# Reworking a nanobody against a YdhG-like domain-containing protein

The target is a bacterial YdhG-like domain-containing protein.

Target sequence: MNPAEAYILKQPEPYKSILLQLQAIVEAVAPDSELLYKWRIPFYYCNGIPLCFLNQSKDYVDLAFWHFDKMDQFTEHFTDAKRKSIRSLRYKSVEDIKDEVVVYVLEKQLEINTNPFKLILKPKKPRT

Starting nanobody, with residues numbered sequentially along the chain: EVQLVESGGGLVQPGGSLRLSCAASGFTYSVGYSAWFRQAPGKEREGVSGILLRNGITYYADSVKGRFTISSDNAKNTVYLQMNSLRPEDTAVYYCARPGEGPSPYDDPFGLGYWGKGTLVTVSS

Predicted starting complex, target first:
Amino acid sequence: MNPAEAYILKQPEPYKSILLQLQAIVEAVAPDSELLYKWRIPFYYCNGIPLCFLNQSKDYVDLAFWHFDKMDQFTEHFTDAKRKSIRSLRYKSVEDIKDEVVVYVLEKQLEINTNPFKLILKPKKPRT
Amino acid sequence: EVQLVESGGGLVQPGGSLRLSCAASGFTYSVGYSAWFRQAPGKEREGVSGILLRNGITYYADSVKGRFTISSDNAKNTVYLQMNSLRPEDTAVYYCARPGEGPSPYDDPFGLGYWGKGTLVTVSS
Repeated sequence: MNPAEAYILKQPEPYKSILLQLQAIVEAVAPDSELLYKWRIPFYYCNGIPLCFLNQSKDYVDLAFWHFDKMDQFTEHFTDAKRKSIRSLRYKSVEDIKDEVVVYVLEKQLEINTNPFKLILKPKKPRT
Repeated sequence: EVQLVESGGGLVQPGGSLRLSCAASGFTYSVGYSAWFRQAPGKEREGVSGILLRNGITYYADSVKGRFTISSDNAKNTVYLQMNSLRPEDTAVYYCARPGEGPSPYDDPFGLGYWGKGTLVTVSS
């Protein structure tokens, strides 16, 4: 069994059901994605480029993504991050999941990932 | 253990050419892209070129378009930077970089965590 799938199946409810539904949406949107177990959580890659990760913490589940500054719809659903490059869709129950919001975020991330070098080649300071 | 080793730097006259190589080893899972950066004395490190290793799509900084060509040999796990029509302003230490594994999933996963030691290119009359 894939360790990332084992992580999902061992979570207590409601978090297991949230993770399973998010997984189903990710794999429907990105059927060629690769599910890895990194930093002890499920982490999706597509064509060797990060797509999203799923993390259960406290009383919620996050679907985390990058480059939200390129996303101009559904932004009221994004969590505030301490740092500028990561946001989440955060869910406390299965009923809170808005499929169209999840699909939008994933499709935008896939679009950005077709040419990541606009972001990678900018001069950067080390993160702290 | 992960290593990136650059080679091919040196002294060249304006208008000359050099080919840089970046040999990679020790990566434990798919790495989707590689990039070249350069840093001239007193300047910030800047991106030069990048390549998506799976499909070969390339990107160049405006200052090097038409003069530099990035390519890969996936069988040798090596990326090349062919530098033609070199100018004095191309003088810099050139680094190859690849995505790294940060200590946290909230680190920038596009962040370039693995860097070579660099190779010096001097373009001087």

Every structure and outcome here is computed, not measured, so real experiments could show binding effects that differ from these predictions.

## Glycine 102 to arginine, with proline 103 to serine

Two neighbors in CDR3 change at once: glycine 102 to arginine and proline 103 to serine. How does the pair affect predicted binding?

The predicted effect is positive, and the variant becomes the new template. In the starting design, the backbone of the binder's Gly102 hydrogen-bonds to the target's Trp39, while Pro103 touches that residue only lightly. Afterwards, Arg102 lays its side chain against Trp39 and Pro50 of the target, and the backbone of Ser103 takes over the hydrogen bond to Trp39. Nearby, the binder's Asp108 gains a hydrogen bond to the target's His67. A likely reason is that glycine has no side chain to offer, whereas arginine's long one can cover the target's surface. The two substitutions arrive together, so their shares can't be separated.

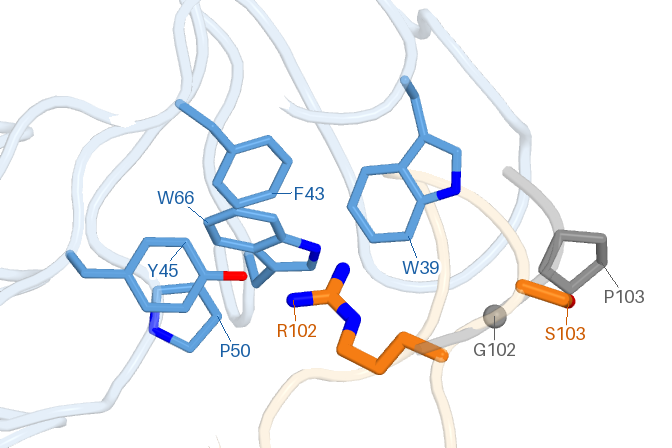
Glycine 102 to arginine and proline 103 to serine, with the old side chains in gray, the new ones in orange and target residues Trp39, Phe43, Tyr45, Pro50 and Trp66 in blue. The close-ups each come from a single predicted structure, whose polar contacts are dashed; the text follows the consensus of the predictions, so the two can differ.

## Tyrosine 29 to serine, with arginine 102 to glutamine

Next, tyrosine 29 in CDR1 goes to serine and arginine 102 in CDR3 goes to glutamine. Does the template gain or lose?

Neither: the pair is predicted to be tolerated, with about the same result, and the template stays as it is. Position 29 has no steady contact with the target before or after. Gln102 still rests on the target's Trp39 but no longer reaches Pro50, and the backbone hydrogen bond from Ser103 to Trp39 disappears. Since glutamine is uncharged, arginine's positive charge is probably not essential here, although a hidden trade-off between the two substitutions can't be excluded.

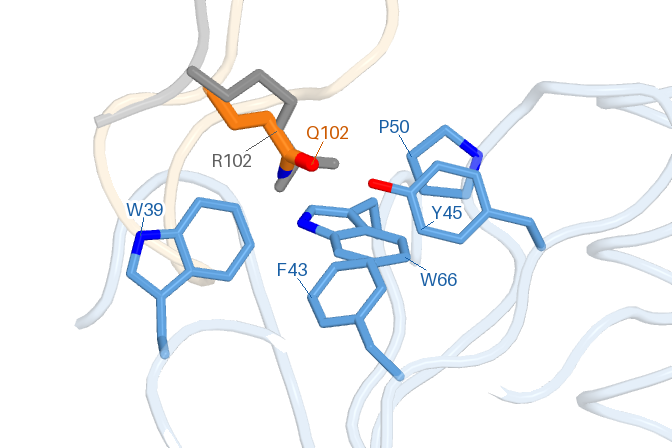
Arginine 102 to glutamine, shown with target residues Trp39, Phe43, Tyr45, Pro50 and Trp66.

## Serine 104 to glutamate, with proline 105 to lysine

Further along CDR3, serine 104 becomes glutamate and proline 105 becomes lysine. What do two charged side chains do here?

The pair is predicted to be harmful, and the template is kept. Its Pro105 sits among four target residues, Trp39, Ile41, Phe43 and Phe53; Lys105 holds none of them steadily. Ser104 makes only slight contact with Trp39, and Glu104 makes no steady contact at all. The binder's Tyr106 shifts onto Trp39 and Ile41, which evidently doesn't compensate. The plausible reason is that a charged lysine is poorly suited to a largely nonpolar patch, though glutamate may share the blame.

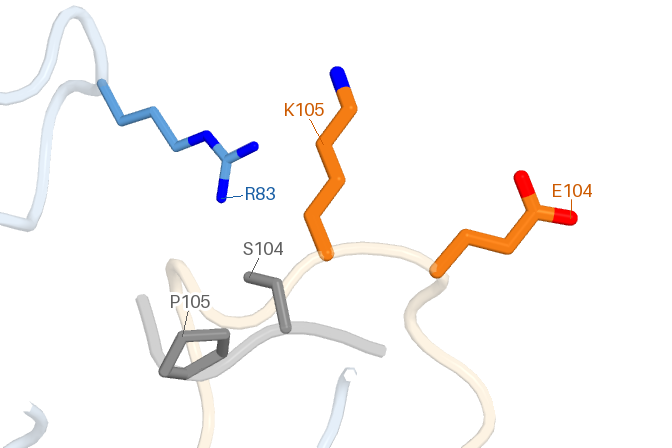
Serine 104 to glutamate and proline 105 to lysine, with the old binder laid onto the new pose and target residue Arg83 drawn.

## Proline 105 to asparagine

Now proline 105 changes alone, to asparagine, which is polar but uncharged. Does the template accept it?

No: the substitution is predicted to be highly damaging, and it is not carried forward. The model finds no placement it can trust, so there are no new contacts to read. What is at stake is the template's contact between Pro105 and the target's Trp39, Ile41, Phe43 and Phe53. Asparagine's polarity probably fits that greasy setting badly, and here no second substitution muddies the comparison.

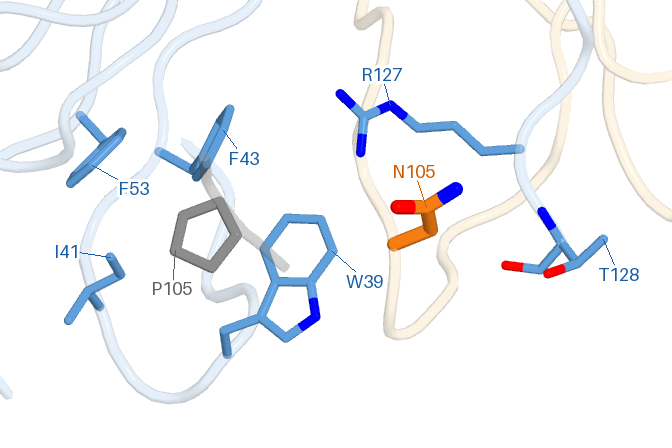
Proline 105 to asparagine, with the variant laid onto the earlier design's pose and target residues Trp39, Ile41, Phe43, Phe53, Arg127 and Thr128 drawn.

## Arginine 102 to leucine, with serine 103 to leucine

Back at the substituted pair in CDR3, arginine 102 and serine 103 both become leucine. Is there a price for losing the polar groups?

There is almost none. The modelled interaction is about as strong as before, so the template is unchanged. Leu102 still covers the target's Trp39 and Pro50, and the backbone of residue 103 keeps its hydrogen bond to Trp39, a bond that doesn't depend on serine's side chain. The binder's Asp108 does lose its hydrogen bond to His67. Position 102 seems able to use the nonpolar bulk of leucine much as it uses the length of arginine.

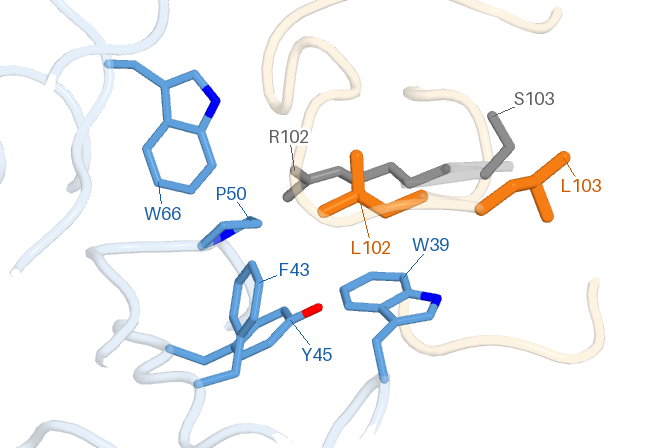
Arginine 102 to leucine and serine 103 to leucine, shown with target residues Trp39, Phe43, Tyr45, Pro50 and Trp66.

## Tyrosine 106 to valine, with aspartate 108 to leucine

This variant takes tyrosine 106 to valine and aspartate 108 to leucine, both in CDR3. Can smaller or greasier side chains serve?

They are expected to reduce affinity severely, and the template stands. In it, Tyr106 lies against the target's Phe53 and Ile86, and Asp108 hydrogen-bonds to His67. The variant has no reliable modelled pose to compare. Valine lacks tyrosine's ring and leucine can't form a side-chain hydrogen bond, so either loss could matter; the pairing leaves open which one does.

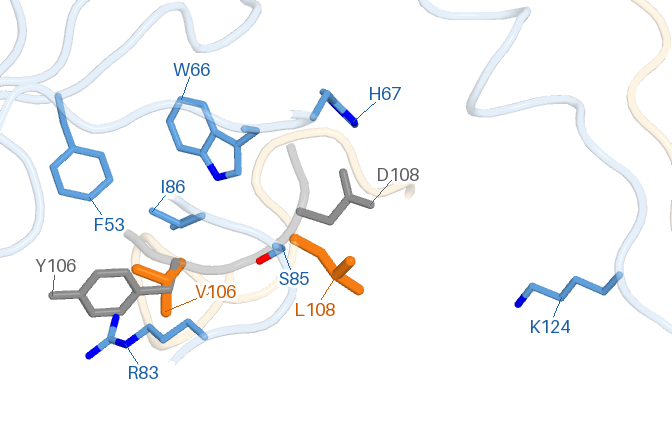
Tyrosine 106 to valine and aspartate 108 to leucine, shown with target residues Phe53, Trp66, His67, Arg83, Ser85, Ile86 and Lys124.

## Aspartate 107 to asparagine

Aspartate 107, in the same loop, becomes asparagine. The two are nearly the same size, but the negative charge goes. Does that matter?

The predicted effect is negative, so aspartate stays in the template. The contacts give little explanation. The backbone of residue 107 hydrogen-bonds to the target's Trp66 before and after, and neither side chain has a listed contact with the target. The one loss is elsewhere, a backbone hydrogen bond between the binder's Gly47 and the target's Leu121, and its link to this substitution is unclear.

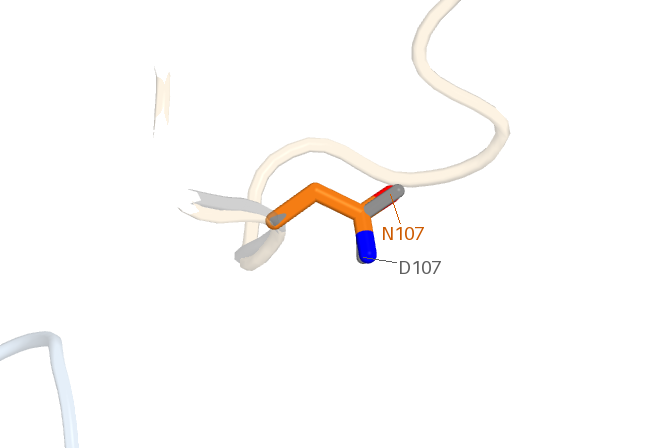
Aspartate 107 to asparagine, with no target residue close enough to be drawn.

## Tyrosine 59 to leucine, with phenylalanine 110 to methionine

Two aromatic residues give way to flexible nonpolar ones: tyrosine 59 in CDR2 to leucine, and phenylalanine 110 in CDR3 to methionine. Is greasiness enough?

Apparently not, as the modelled interaction gets weaker and the template is retained. Tyr59 had a side-chain hydrogen bond to the backbone of the target's Thr114 and lay against Asn115, Pro116 and Phe117; Leu59 keeps only Asn115 and Phe117. Met110 retains most of Phe110's neighbors but loses Ile112 and Ile120. Leucine cannot make tyrosine's hydrogen bond, which may contribute, but the share of each substitution is unknown.

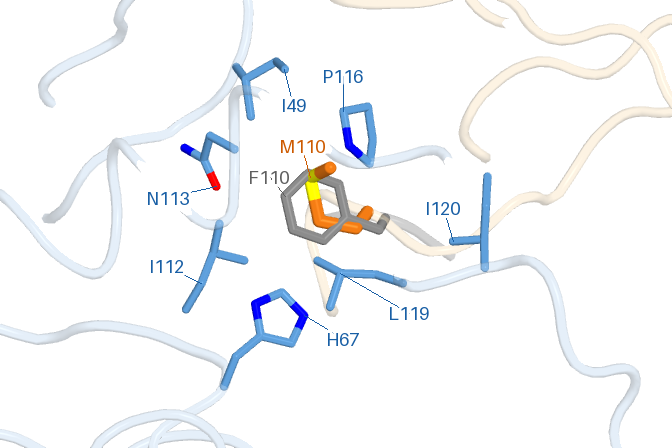
Phenylalanine 110 to methionine, shown with target residues Ile49, His67, Ile112, Asn113, Pro116, Leu119 and Ile120.

## Proline 109 to valine, with phenylalanine 110 to glycine

Here proline 109 becomes valine and phenylalanine 110 becomes glycine. How much does this end of CDR3 contribute?

A great deal, it seems: the pair is predicted to be severely damaging, and neither substitution is kept. Pro109 rests on the target's Pro50 and Trp66, while Phe110 reaches seven residues, among them Ile49, His67, Pro116 and Ile120. In the variant, neither position has a steady contact. Glycine has no side chain to replace the phenylalanine ring, a probable cause, though the change at 109 could add to the harm.

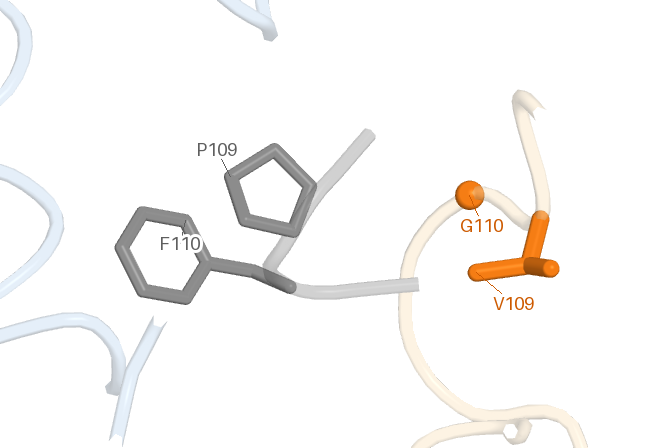
Proline 109 to valine and phenylalanine 110 to glycine, with the old binder laid onto the new pose and no target residue close enough to be drawn.

## Leucine 112 to phenylalanine

Near the end of CDR3, leucine 112 becomes phenylalanine, a larger nonpolar side chain. What does the extra size do?

It is predicted to be advantageous, and Phe112 enters the template. Leu112 touches the target's Ile120; Phe112 covers both Ile120 and Leu121. Not everything improves, since the hydrogen bonds from Gly47 to Leu121 and from Tyr59 to the backbone of Thr114 are lost. The wider nonpolar contact is a reasonable explanation for the gain.

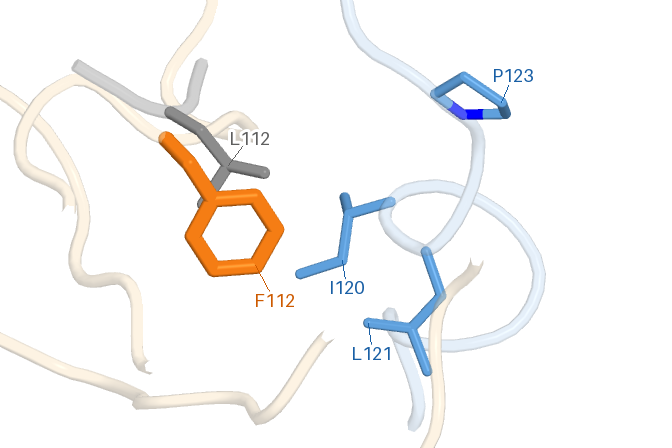
Leucine 112 to phenylalanine, shown with target residues Ile120, Leu121 and Pro123.

## Leucine 52 to arginine, with serine 104 to aspartate

Leucine 52 in CDR2 becomes arginine, and serine 104 in CDR3 becomes aspartate. Will the template take a charge at each place?

The predicted effect is strongly negative, and both substitutions are dropped. Leu52 lies against the target's Pro116 and Phe117, whereas Ser104 only grazes Trp39. The variant's pose is too uncertain to show what replaces those contacts. Placing arginine's charge against nonpolar Pro116 and Phe117 is a likely problem, but aspartate's part remains untested.

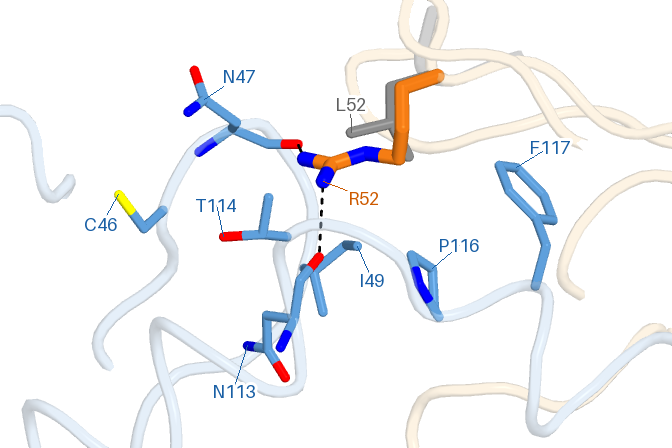
Leucine 52 to arginine, shown with target residues Cys46, Asn47, Ile49, Asn113, Thr114, Pro116 and Phe117.

## Glycine 32 to isoleucine, with phenylalanine 112 to leucine

In CDR1, glycine 32 becomes isoleucine, while phenylalanine 112 returns to leucine. Where does the balance fall?

It falls well on the favorable side: the pair is expected to enhance affinity greatly, and it forms the new template. Gly32 had only light contact around the target's Asn47, Gly48 and Ile49, but Ile32 settles firmly against Ile49. Leu112 gives up the steady hold on Ile120 and Leu121. Elsewhere, the binder's Ile57 and the backbone of Thr58 both engage Asn115. Added nonpolar contact at Ile49 may well help, although the pair was not tested apart.

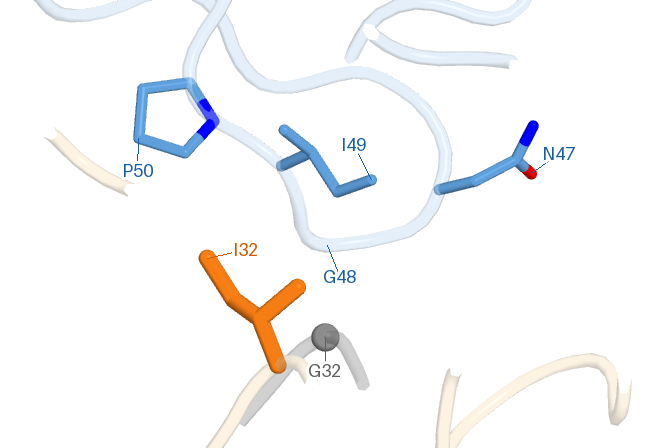
Glycine 32 to isoleucine, shown with target residues Asn47, Gly48, Ile49 and Pro50.

## Leucine 52 to asparagine

Leucine 52 changes again, this time alone and to asparagine, of similar size but polar. Is the position more forgiving without a charge?

It isn't; the substitution is predicted to be very harmful, and the template keeps leucine. The firm contact with the target's Pro116 and Phe117 gives way to faint touches on Asn47, Ile49 and Phe117. Ile57 and Thr58 also lose their contacts with Asn115. Polar asparagine is probably a poor partner for this nonpolar surface.

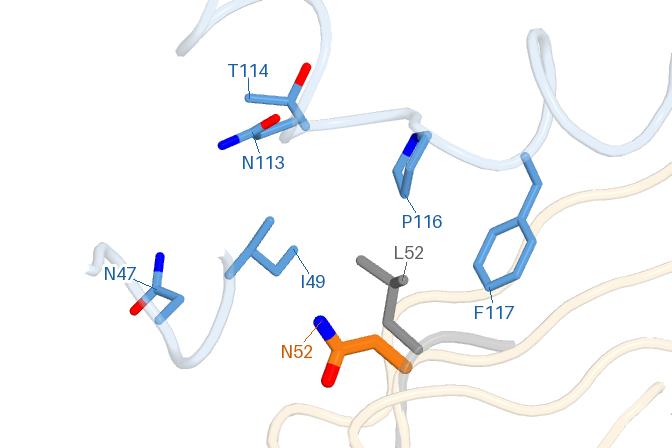
Leucine 52 to asparagine, shown with target residues Asn47, Ile49, Asn113, Thr114, Pro116 and Phe117.

## Tyrosine 33 to glutamate, with serine 34 to phenylalanine

In CDR1, tyrosine 33 becomes glutamate and serine 34 becomes phenylalanine. Can an aromatic ring move one place along?

The modelled interaction gets far weaker, so the template is unaltered. Its Tyr33 lies against the target's Phe117 and Ile120, and Ser34 touches Phe117 only slightly. No dependable pose emerges for the variant. Glutamate brings a negative charge to a nonpolar site, which could explain the drop, but the bulky neighbor may be equally responsible.

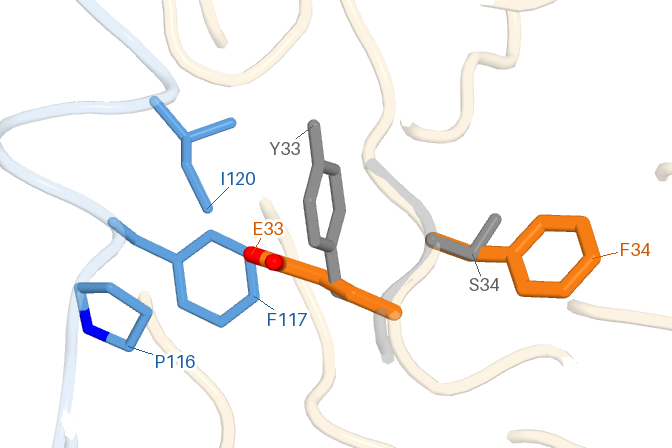
Tyrosine 33 to glutamate and serine 34 to phenylalanine, with the variant laid onto the earlier design's pose and target residues Pro116, Phe117 and Ile120 drawn.

## Tyrosine 33 to phenylalanine, with phenylalanine 110 to glycine

Tyrosine 33 now becomes phenylalanine, keeping its ring, while phenylalanine 110 becomes glycine. Does the template survive?

The pair is predicted to be severely damaging, and it is set aside. Again the model offers no trustworthy pose. The template's Phe110 lies against the target's Ile49, His67, Asn113, Pro116 and Ile120, and glycine has no side chain to do so. That makes glycine the likelier culprit, but the cost of losing tyrosine's hydroxyl is not isolated.

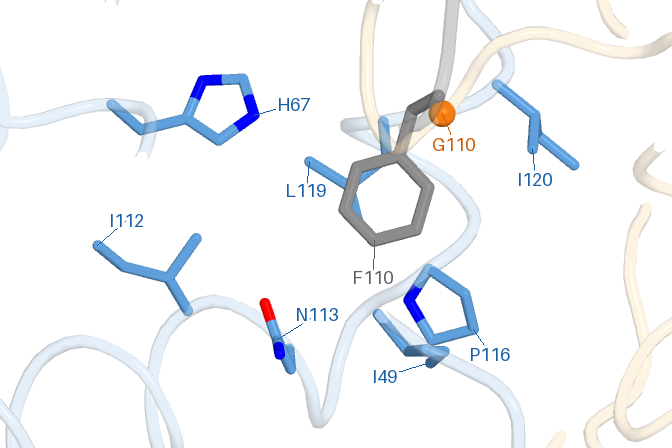
Phenylalanine 110 to glycine, shown with target residues Ile49, His67, Ile112, Asn113, Pro116, Leu119 and Ile120.

## Proline 105 to glutamate

Finally, proline 105 becomes glutamate, with nothing else altered. Could a negative charge find a partner?

It does find one, yet the predicted effect is strongly negative and the template keeps its proline. Glu105 forms a salt bridge with the target's Arg127, but the contacts with Trp39, Ile41, Phe43 and Phe53 vanish, as does the backbone hydrogen bond to Trp66. One new charge pair probably can't repay the loss of so much nonpolar contact.

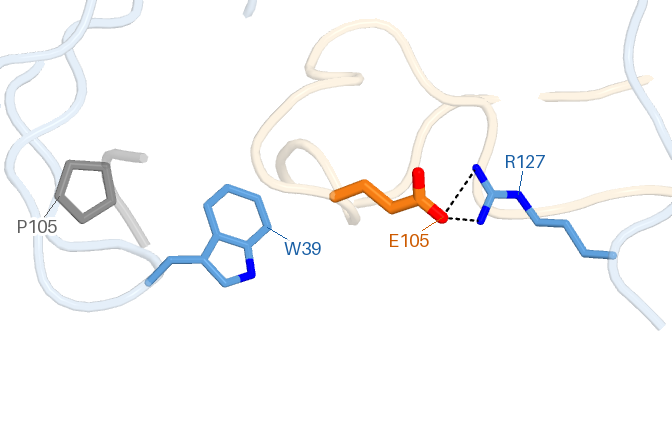
Proline 105 to glutamate, with the old binder laid onto the new pose and target residues Trp39 and Arg127 drawn.

## The best design overall

The strongest prediction belongs to the variant that brought in Ile32 and restored Leu112. It differs from the starting nanobody by glycine 32 to isoleucine, glycine 102 to arginine and proline 103 to serine, and its predicted affinity is far better.

Final sequence: EVQLVESGGGLVQPGGSLRLSCAASGFTYSVIYSAWFRQAPGKEREGVSGILLRNGITYYADSVKGRFTISSDNAKNTVYLQMNSLRPEDTAVYYCARPGERSSPYDDPFGLGYWGKGTLVTVSS

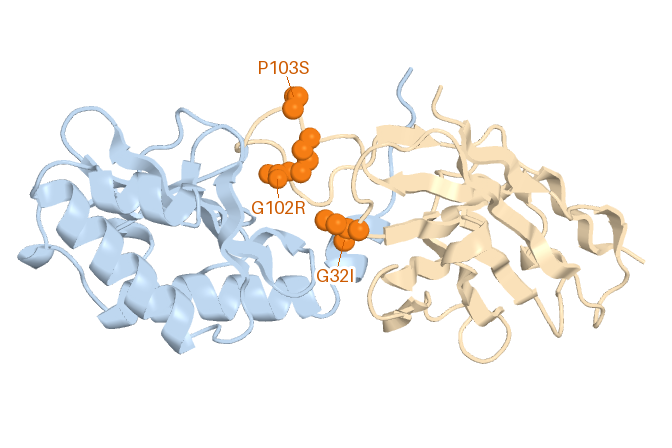
The whole final complex, with the target in pale blue, the binder in pale orange and the side chains that differ from the start as orange spheres.

## What this target wants from a binder

The predictions favor nonpolar side chains at the center of the interface. Position 105 is the clearest case: proline suits the pocket of Trp39, Ile41, Phe43 and Phe53, while asparagine and glutamate each fail alone, and lysine fails alongside a second change. Position 52 wants leucine against Pro116 and Phe117; asparagine alone is very harmful, and arginine fares no better in a pair.

Position 110 appears to need a large aromatic side chain, since methionine and glycine both do worse, though always with a partner substitution. Tyrosines 33, 59 and 106 look worth keeping on similar, unisolated evidence. Aspartate is favored at 107 for reasons the contacts don't reveal, and at 108 more tentatively.

Other positions are more permissive. Position 102 accepts arginine, glutamine or leucine over Trp39, and 112 works with leucine or phenylalanine. Isoleucine at 32 is promising against Ile49, but its benefit was seen only together with the change at 112. Above all, the predictions advise against putting polar or charged groups at 52 or 105, even when a new salt bridge is on offer.